Client: The target is a STAS domain-containing protein from Pseudonocardia, with this sequence: MDDRDAKVVALPSLREYPGGTPLELRAVRPVPWLALLLMAGEIDLTNCFEMGSWVESHAADRVVVDLTCVELLAACGARRLAEAQETFRRRGSEMRVVVSGDPLQEQLLRVVGSFDLHGSVASACRER

The starting minibinder is: MKEEEISELIEEAREMANSAEDPKRRRLFSDYLAVMEMIAKEKELSDEEKVEVFREIIDILSS

A model of the two together, with the target as the first chain:
């Protein structure tokens, strides 16, 4: 059974750092046109490809990637999100990103891509 | 009845946000509470659809 809409997806433990925080991925689909993708933990080289593939597996008119609980976002992760955004644009969808409030995360996202950044999930889900 | 259930689920989420000791969890719960309040006003959803979504959100926040 395909579990891409499963409530919880746990990616493999970080191999480089035994004490690293695993990346946890969760999806909520409140309406057919909206997917809310929650991420918690650390996004790095060990999991960024799988994270990006998981994000791209969601089909909705709007995909909101919530980074509020992401403790570390490595550049590879931000690049995978930029690739996912381009994939969604080609499909006629839009992607919005909710930042954690960490200025370094926000700066990285601004350097890597032209993301539609929001300070809250509620802002990202609003029509405008 | 469904209107009461919608209100009860919103209040449950509000209690979760108010009782959270970790500031990150308080922000997360408060953020999703605001989403639930926005969905509650959505005219294109039935009350049953709203209840289903609210239960899903609360389940995720509870884990």

Consultant: All structures and binding outcomes here are computed predictions, not measurements.

Client: What does the first candidate, p.Ile39Leu with p.Leu45Glu, do?

Consultant: Binder Ile39, in helix 2, rests against target Pro30, and the binder's loop residue Leu45 against target Val31. The candidate ranks about the same, so the starting design remains the parent sequence, the one on which further substitutions are made. Leu39 only grazes target Pro30, and Glu45 target Val31 and Pro32, suggesting that this edge tolerates looser packing.

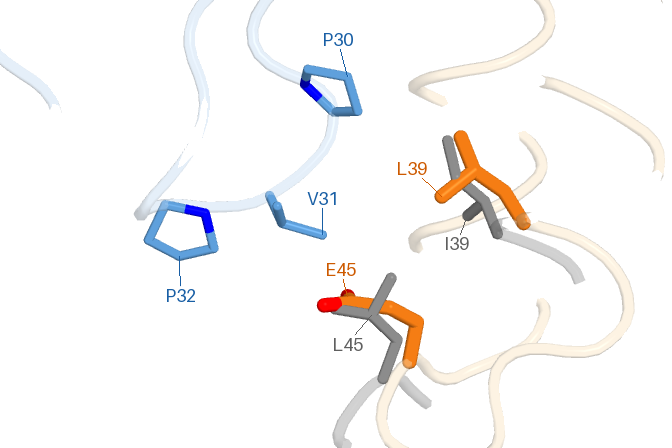
Substitutions p.Ile39Leu and p.Leu45Glu near target Pro30, Val31 and Pro32, with old side chains gray, new ones orange and target residues blue. Each close-up shows one of several predicted models, with close polar atoms joined by dashes; the description keeps to bonds found in a majority of the models.

Client: What about p.Lys41Gly?

Consultant: Binder Lys41, in helix 2, has no stable contact with the target. The ranking is essentially unchanged, and the parent sequence stays. Gly41 makes no contact either, and binder Arg27 loses its packing against target Ser100 at no apparent cost.

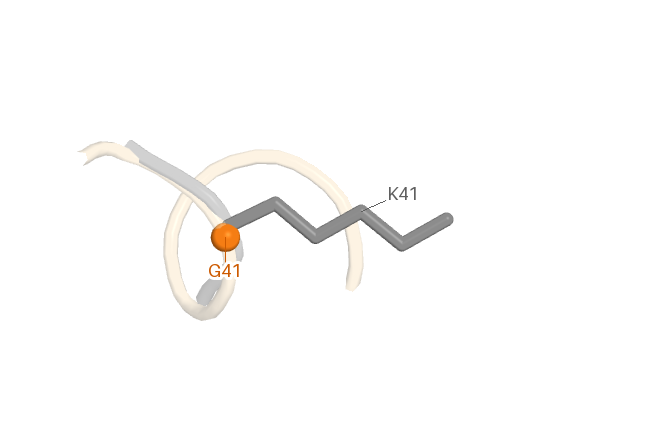
Substitution p.Lys41Gly, with no target residue near enough to draw.

Client: And p.Lys24Arg with p.Ile39Arg?

Consultant: In binder helix 2, Lys24 brushes target Thr68, Cys69 and Glu71, while Ile39 meets target Pro30. This candidate underperforms in silico and is dropped. It has no reliably modelled binding position. A charged arginine may suit the nonpolar proline poorly, but either substitution could be responsible.

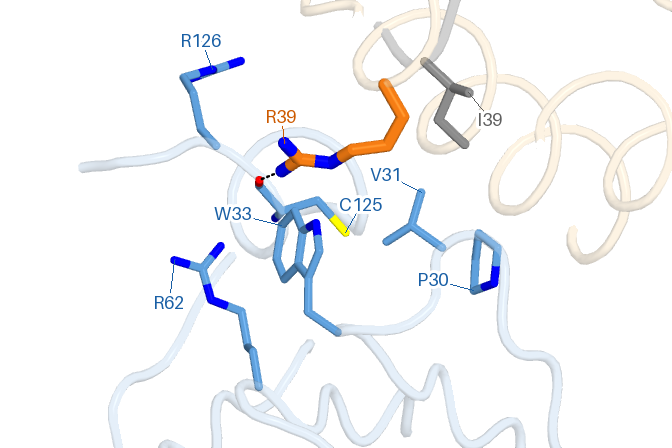
Substitution p.Ile39Arg, with target residues including Pro30, Val31 and Trp33.

Client: How does p.Asp31Leu fare?

Consultant: Binder Asp31, in helix 2, lies against target Ser120 and Val121. Leucine is computed to be unfavorable and is not kept. The binder's placement becomes uncertain, perhaps because a bulkier, nonpolar side chain fits this spot poorly.

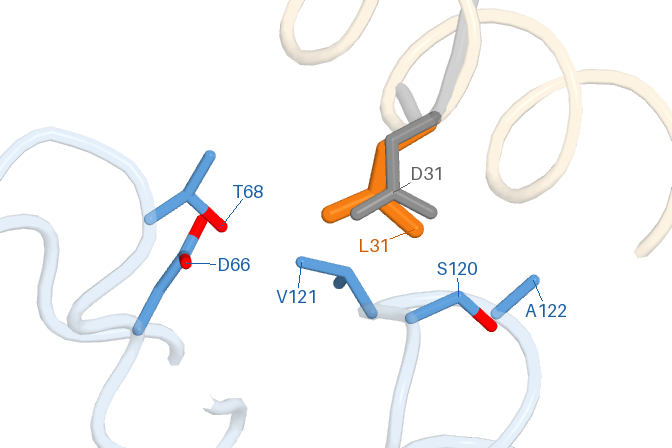
Substitution p.Asp31Leu, overlaid on the parent sequence's pose, near target Ser120, Val121 and Ala122.

Client: And p.Asp31Trp at the same position?

Consultant: This replaces the same aspartate beside target Ser120 and Val121. It ranks worse than the parent sequence, which stands. No dependable arrangement of the complex emerges, and the likely problem is too little room for the large indole ring.

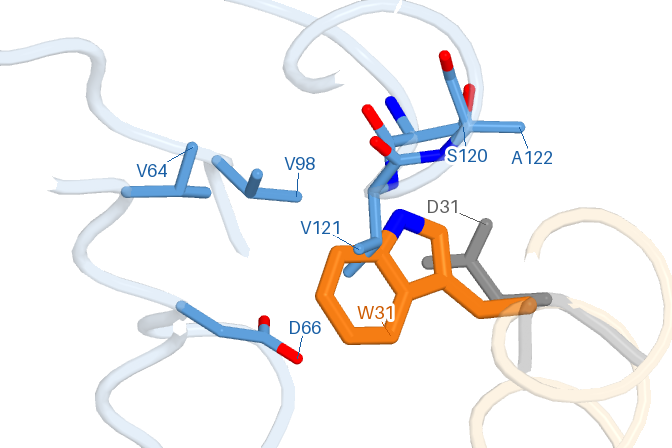
Substitution p.Asp31Trp, overlaid on the parent sequence's pose, near target Val98, Ser120 and Val121.

Client: What happens with p.Arg27Asp?

Consultant: Binder Arg27, in helix 2, contacts target Thr68 and Ser100 and hydrogen-bonds to the backbone of target Val99 and Ser100. The substitution is predicted to destabilize the complex and is discarded. The binder cannot be placed with confidence, plausibly because short, negative aspartate cannot donate hydrogen bonds to backbone carbonyls.

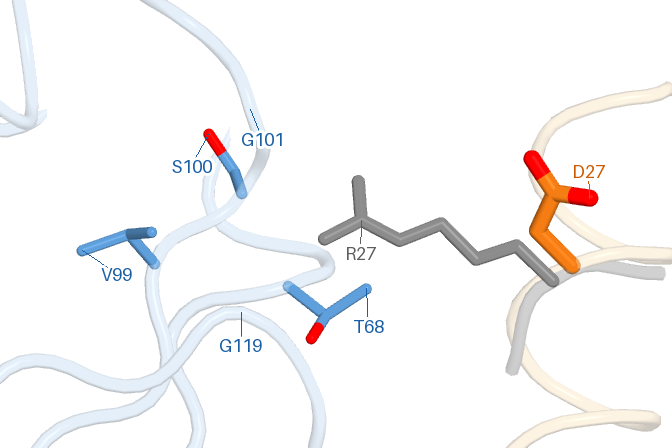
Substitution p.Arg27Asp near target Thr68, Val99 and Ser100.

Client: What about p.Glu42Met, p.Ser46Thr and p.Ser62Ala together?

Consultant: Binder Glu42 and Ser46 sit in a loop and Ser62 in helix 3, none in steady contact with the target. The modelled interface improves, and all three substitutions enter the parent sequence. Met42 lightly touches target Val31 and Trp33, while the other two stay clear. Binder Leu28 gains contact with target Thr68, and binder Tyr32 a hydrogen bond to target Asp66. Methionine may suit its nonpolar neighbors better than glutamate, though its share cannot be separated.

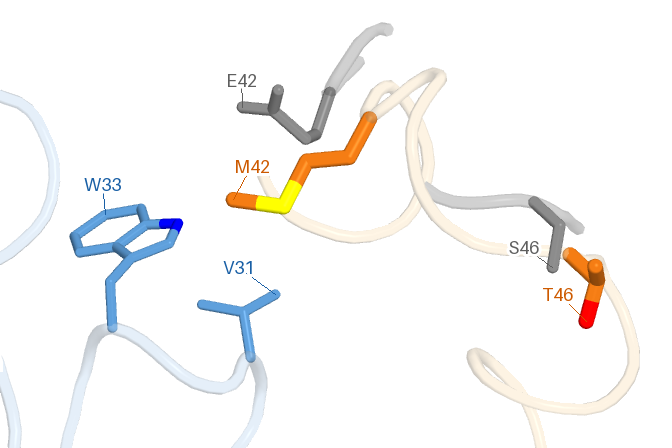
Substitutions p.Glu42Met and p.Ser46Thr, with target Val31 and Trp33.

Client: How about p.Val35Ala with p.Glu56Ser?

Consultant: Binder Val35, in helix 2, nestles against target Val121 and Ala122, and binder Glu56, in helix 3, against target Val28. The pair ranks far worse and is rejected. No convincing bound position remains. Both side chains shrink, so lost packing is a reasonable guess, at either site or both.

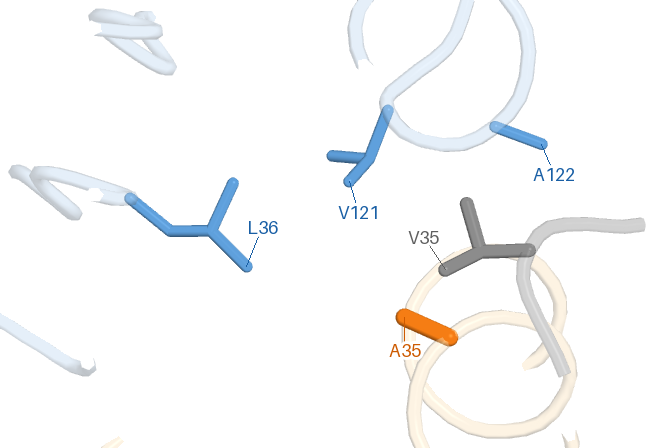
Substitution p.Val35Ala near target Leu36, Val121 and Ala122.

Client: What does p.Arg27Ala do?

Consultant: In this parent sequence, Arg27 still hydrogen-bonds to the backbone of target Val99 and Ser100. Alanine underperforms in silico, so arginine stays. The binder again lacks a reliable placement. Since a neutral replacement also does worse, losing arginine's reach and hydrogen bonds probably matters, beyond any effect of aspartate's negative charge.

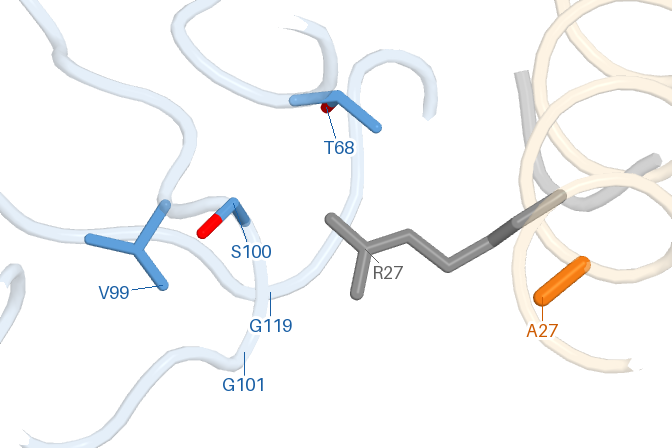
Substitution p.Arg27Ala near target Val99, Ser100 and Gly119.

Client: And p.Met1Ser with p.Asp31Gly?

Consultant: The binder's terminal Met1 has no lasting target contact. Its Asp31 presses on target Ser120 and Val121, here also hydrogen-bonding to the backbone of target Val121 and Ala122. This candidate ranks far better and becomes the parent sequence. Ser1 stays free, and Gly31 just skims target Val121 and Ala122. Binder Lys24 gains target Thr68 and binder Val35 gains target Cys125, while binder Leu28 leaves target Cys69. Removing the side chain may let helix 2 settle more comfortably, though this pair alone cannot establish that.

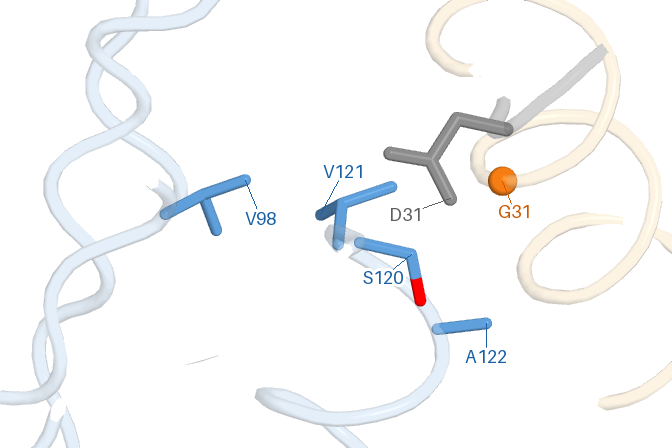
Substitution p.Asp31Gly near target Ser120, Val121 and Ala122.

Client: What comes of p.Met38Ile?

Consultant: Binder Met38, in helix 2, leans on target Cys125. The modelled interface deteriorates sharply, and methionine is retained. Ile38 touches target Ala122 and Cys125, but binder Lys24 loses target Thr68, and binder Tyr32 its hydrogen bond to target Asp66. Isoleucine branches close to the backbone and may shift the helix where flexible methionine adapts.

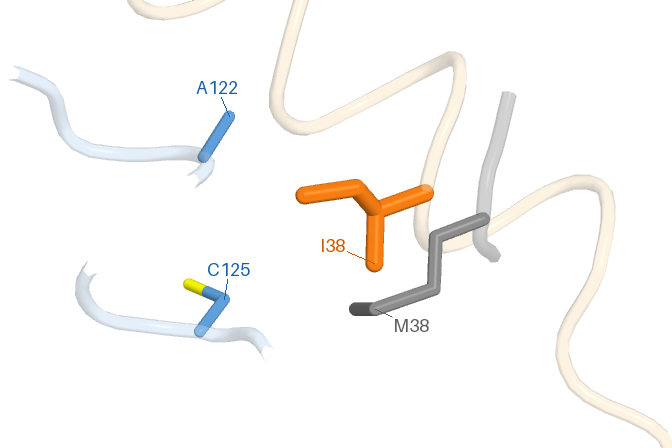
Substitution p.Met38Ile near target Ala122 and Cys125.

Client: How does p.Ala34Glu fare?

Consultant: Binder Ala34, in helix 2, has only glancing contact with target Ala122. Glutamate is predicted to stabilize the complex and is carried forward. Glu34 packs against that alanine and forms a salt bridge with target Arg126, so both its length and its negative charge probably help.

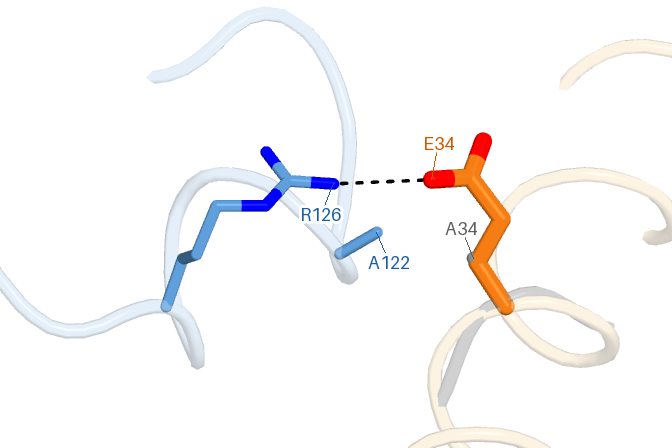
Substitution p.Ala34Glu near target Ala122 and Arg126.

Client: What about p.Ile6Val with p.Gly31Asp?

Consultant: Binder Ile6, in helix 1, has no regular target contact, and binder Gly31 skims target Val121 and Ala122. The combination is computed to be strongly unfavorable and is set aside. Val6 stays off the target, while Asp31 again meets target Ser120 and Val121. Binder Met38 gains target Cys125 and Arg126, but binder Val35 loses that cysteine. Crowding by aspartate seems likely, although valine could contribute.

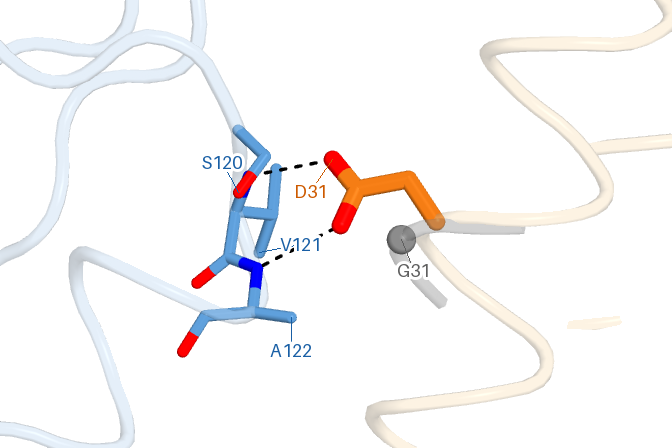
Substitution p.Gly31Asp near target Ser120, Val121 and Ala122.

Client: And p.Leu33Ala?

Consultant: Binder Leu33, in helix 2, makes no persistent contact with the target. The candidate outperforms the parent sequence in silico and replaces it. Ala33 makes no contact either, but the binder's loop residue Glu44 gains a hydrogen bond to target Trp33. The effect is presumably indirect, and the contacts do not show how it arises.

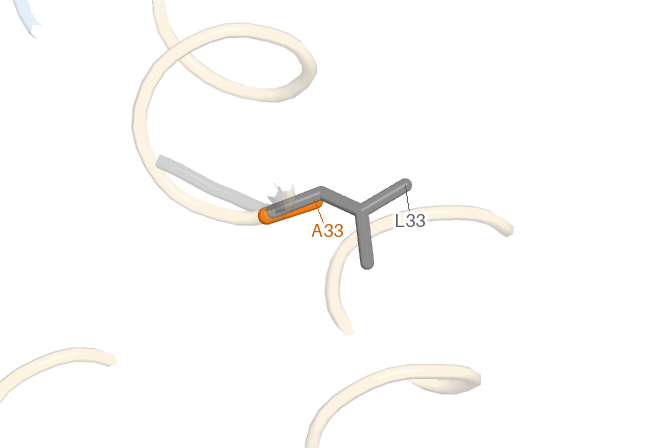
Substitution p.Leu33Ala, with no target residue near enough to draw.

Client: What does p.Leu28Ile do?

Consultant: Binder Leu28, in helix 2, sits against target Thr68. Isoleucine ranks far worse, so leucine stays. Ile28 reaches target Thr68 and Cys69, but binder Ile60, in helix 3, loses target Leu38. The earlier branching of the side chain may tilt the binder, disturbing distant packing.

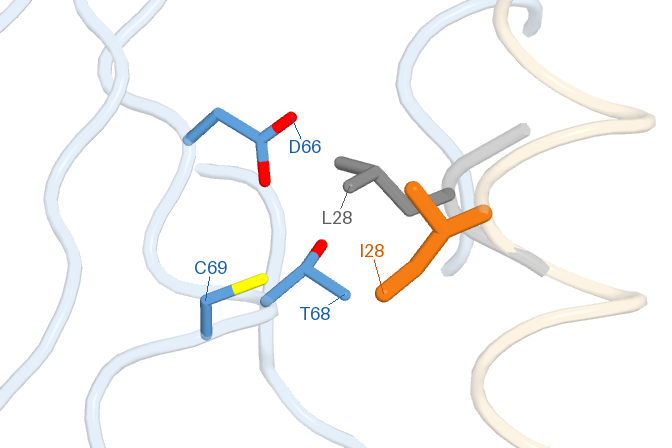
Substitution p.Leu28Ile near target Asp66, Thr68 and Cys69.

Client: What about p.Gly31Asp alone?

Consultant: Binder Gly31 still just brushes target Val121 and Ala122. Aspartate is predicted to destabilize the complex greatly and is not adopted. It contacts target Ser120 and Val121, while binder Ile60 loses target Val28 and Leu38. This isolates position 31. Together with leucine and tryptophan, it suggests that the space is too tight for side chains this large.

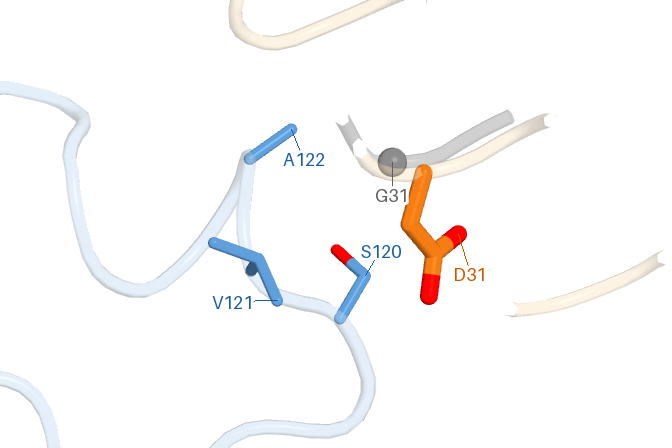
Substitution p.Gly31Asp beside target Ser120, Val121 and Ala122.

Client: And p.Gly31Asp with p.Leu45Ala?

Consultant: Binder Gly31 grazes target Val121 and Ala122, and binder Leu45 rests on target Val31. The modelled interface deteriorates, leaving the parent sequence in place. Asp31 meets target Ser120 and Val121 and hydrogen-bonds to the backbone of target Val121 and Ala122, while Ala45 scarcely reaches target Pro30 and Val31. Binder Met42 gains packing on target Trp33. However, binder Glu44 and Ser63 lose their hydrogen bonds to target Trp33 and Arg26, respectively, and binder Ile60 loses target Val28. Those losses appear to outweigh the gains.

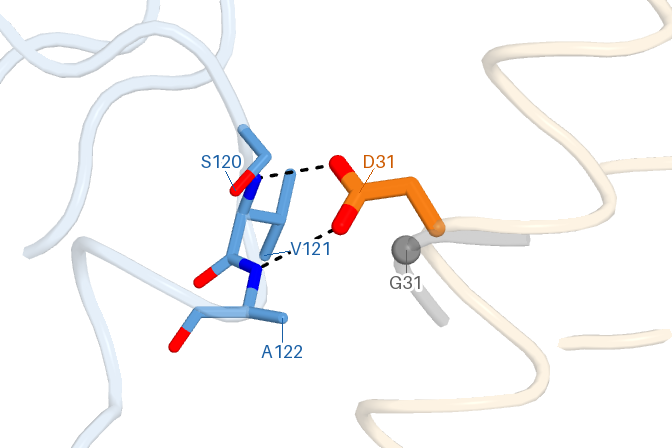
Substitution p.Gly31Asp, with target Ser120, Val121 and Ala122.

Client: How do p.Leu28Ile and p.Met38Ile behave together?

Consultant: Binder Leu28 contacts target Thr68, and binder Met38 now lies along target Arg126. The pair underperforms in silico by a wide margin and is dropped. Ile28 adds target Cys69 and Ile38 adds target Ala122, but binder Glu56 and Ile60 lose target Val28 and Leu38, respectively. As with each alone, extra local contact seems to cost fit elsewhere.

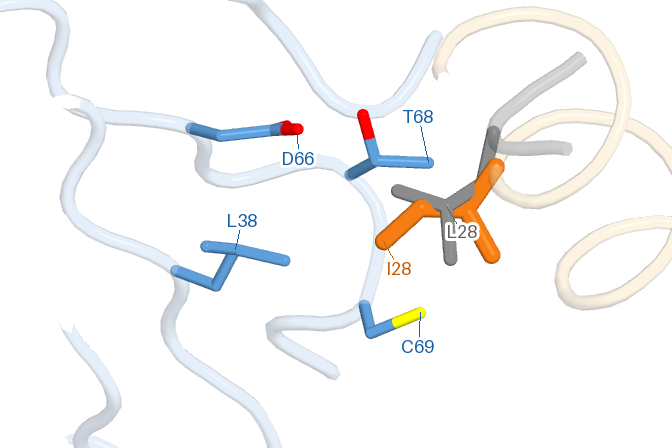
Substitution p.Leu28Ile near target Leu38, Asp66, Thr68 and Cys69.

Client: Which design ranks best overall?

Consultant: It carries p.Met1Ser, p.Asp31Gly, p.Leu33Ala, p.Ala34Glu, p.Glu42Met, p.Ser46Thr and p.Ser62Ala. It ranks far better than the start, with a confidently predicted interface. Its sequence is: SKEEEISELIEEAREMANSAEDPKRRRLFSGYAEVMEMIAKMKELTDEEKVEVFREIIDILAS

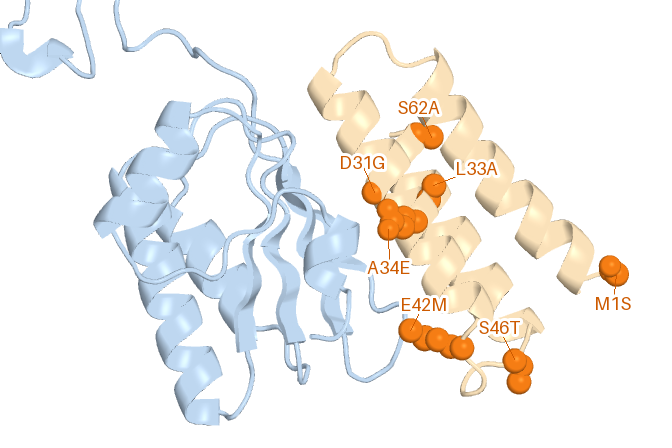
The final complex, with the target pale blue, the binder pale orange and side chains that differ from the start as orange spheres.

Client: What does this target want from a binder?

Consultant: The predictions favor a close-fitting helix 2, with glycine at binder position 31 and Val35 against target Val121, Ala122 and Cys125. Polar contacts surround that patch. Binder Arg27 hydrogen-bonds to the backbone of target Val99, Ser100 and Gly119, and binder Glu34 pairs with target Arg126. Binder Tyr32 bonds to target Asp66 while covering target Leu38 and Val121. Alanine is favored over leucine at binder position 33, apparently indirectly.

Mostly nonpolar packing completes the modelled interface: binder Ile39 and Val53 on target Pro30, binder Leu45 on target Val31, and binder Glu56, Ile57 and Ile60 on target Val28. Binder Glu44 and Ser63 add hydrogen bonds to target Trp33 and Arg26. No candidate tests these positions singly.

On the binder, the predictions argue against aspartate or bulky residues at 31, isoleucine at 28 or 38, and short replacements for Arg27. Shrinking Val35 and Glu56 together is also disfavored, as is placing arginine at both 24 and 39. They favor new contacts that leave helices 2 and 3 both seated on the target.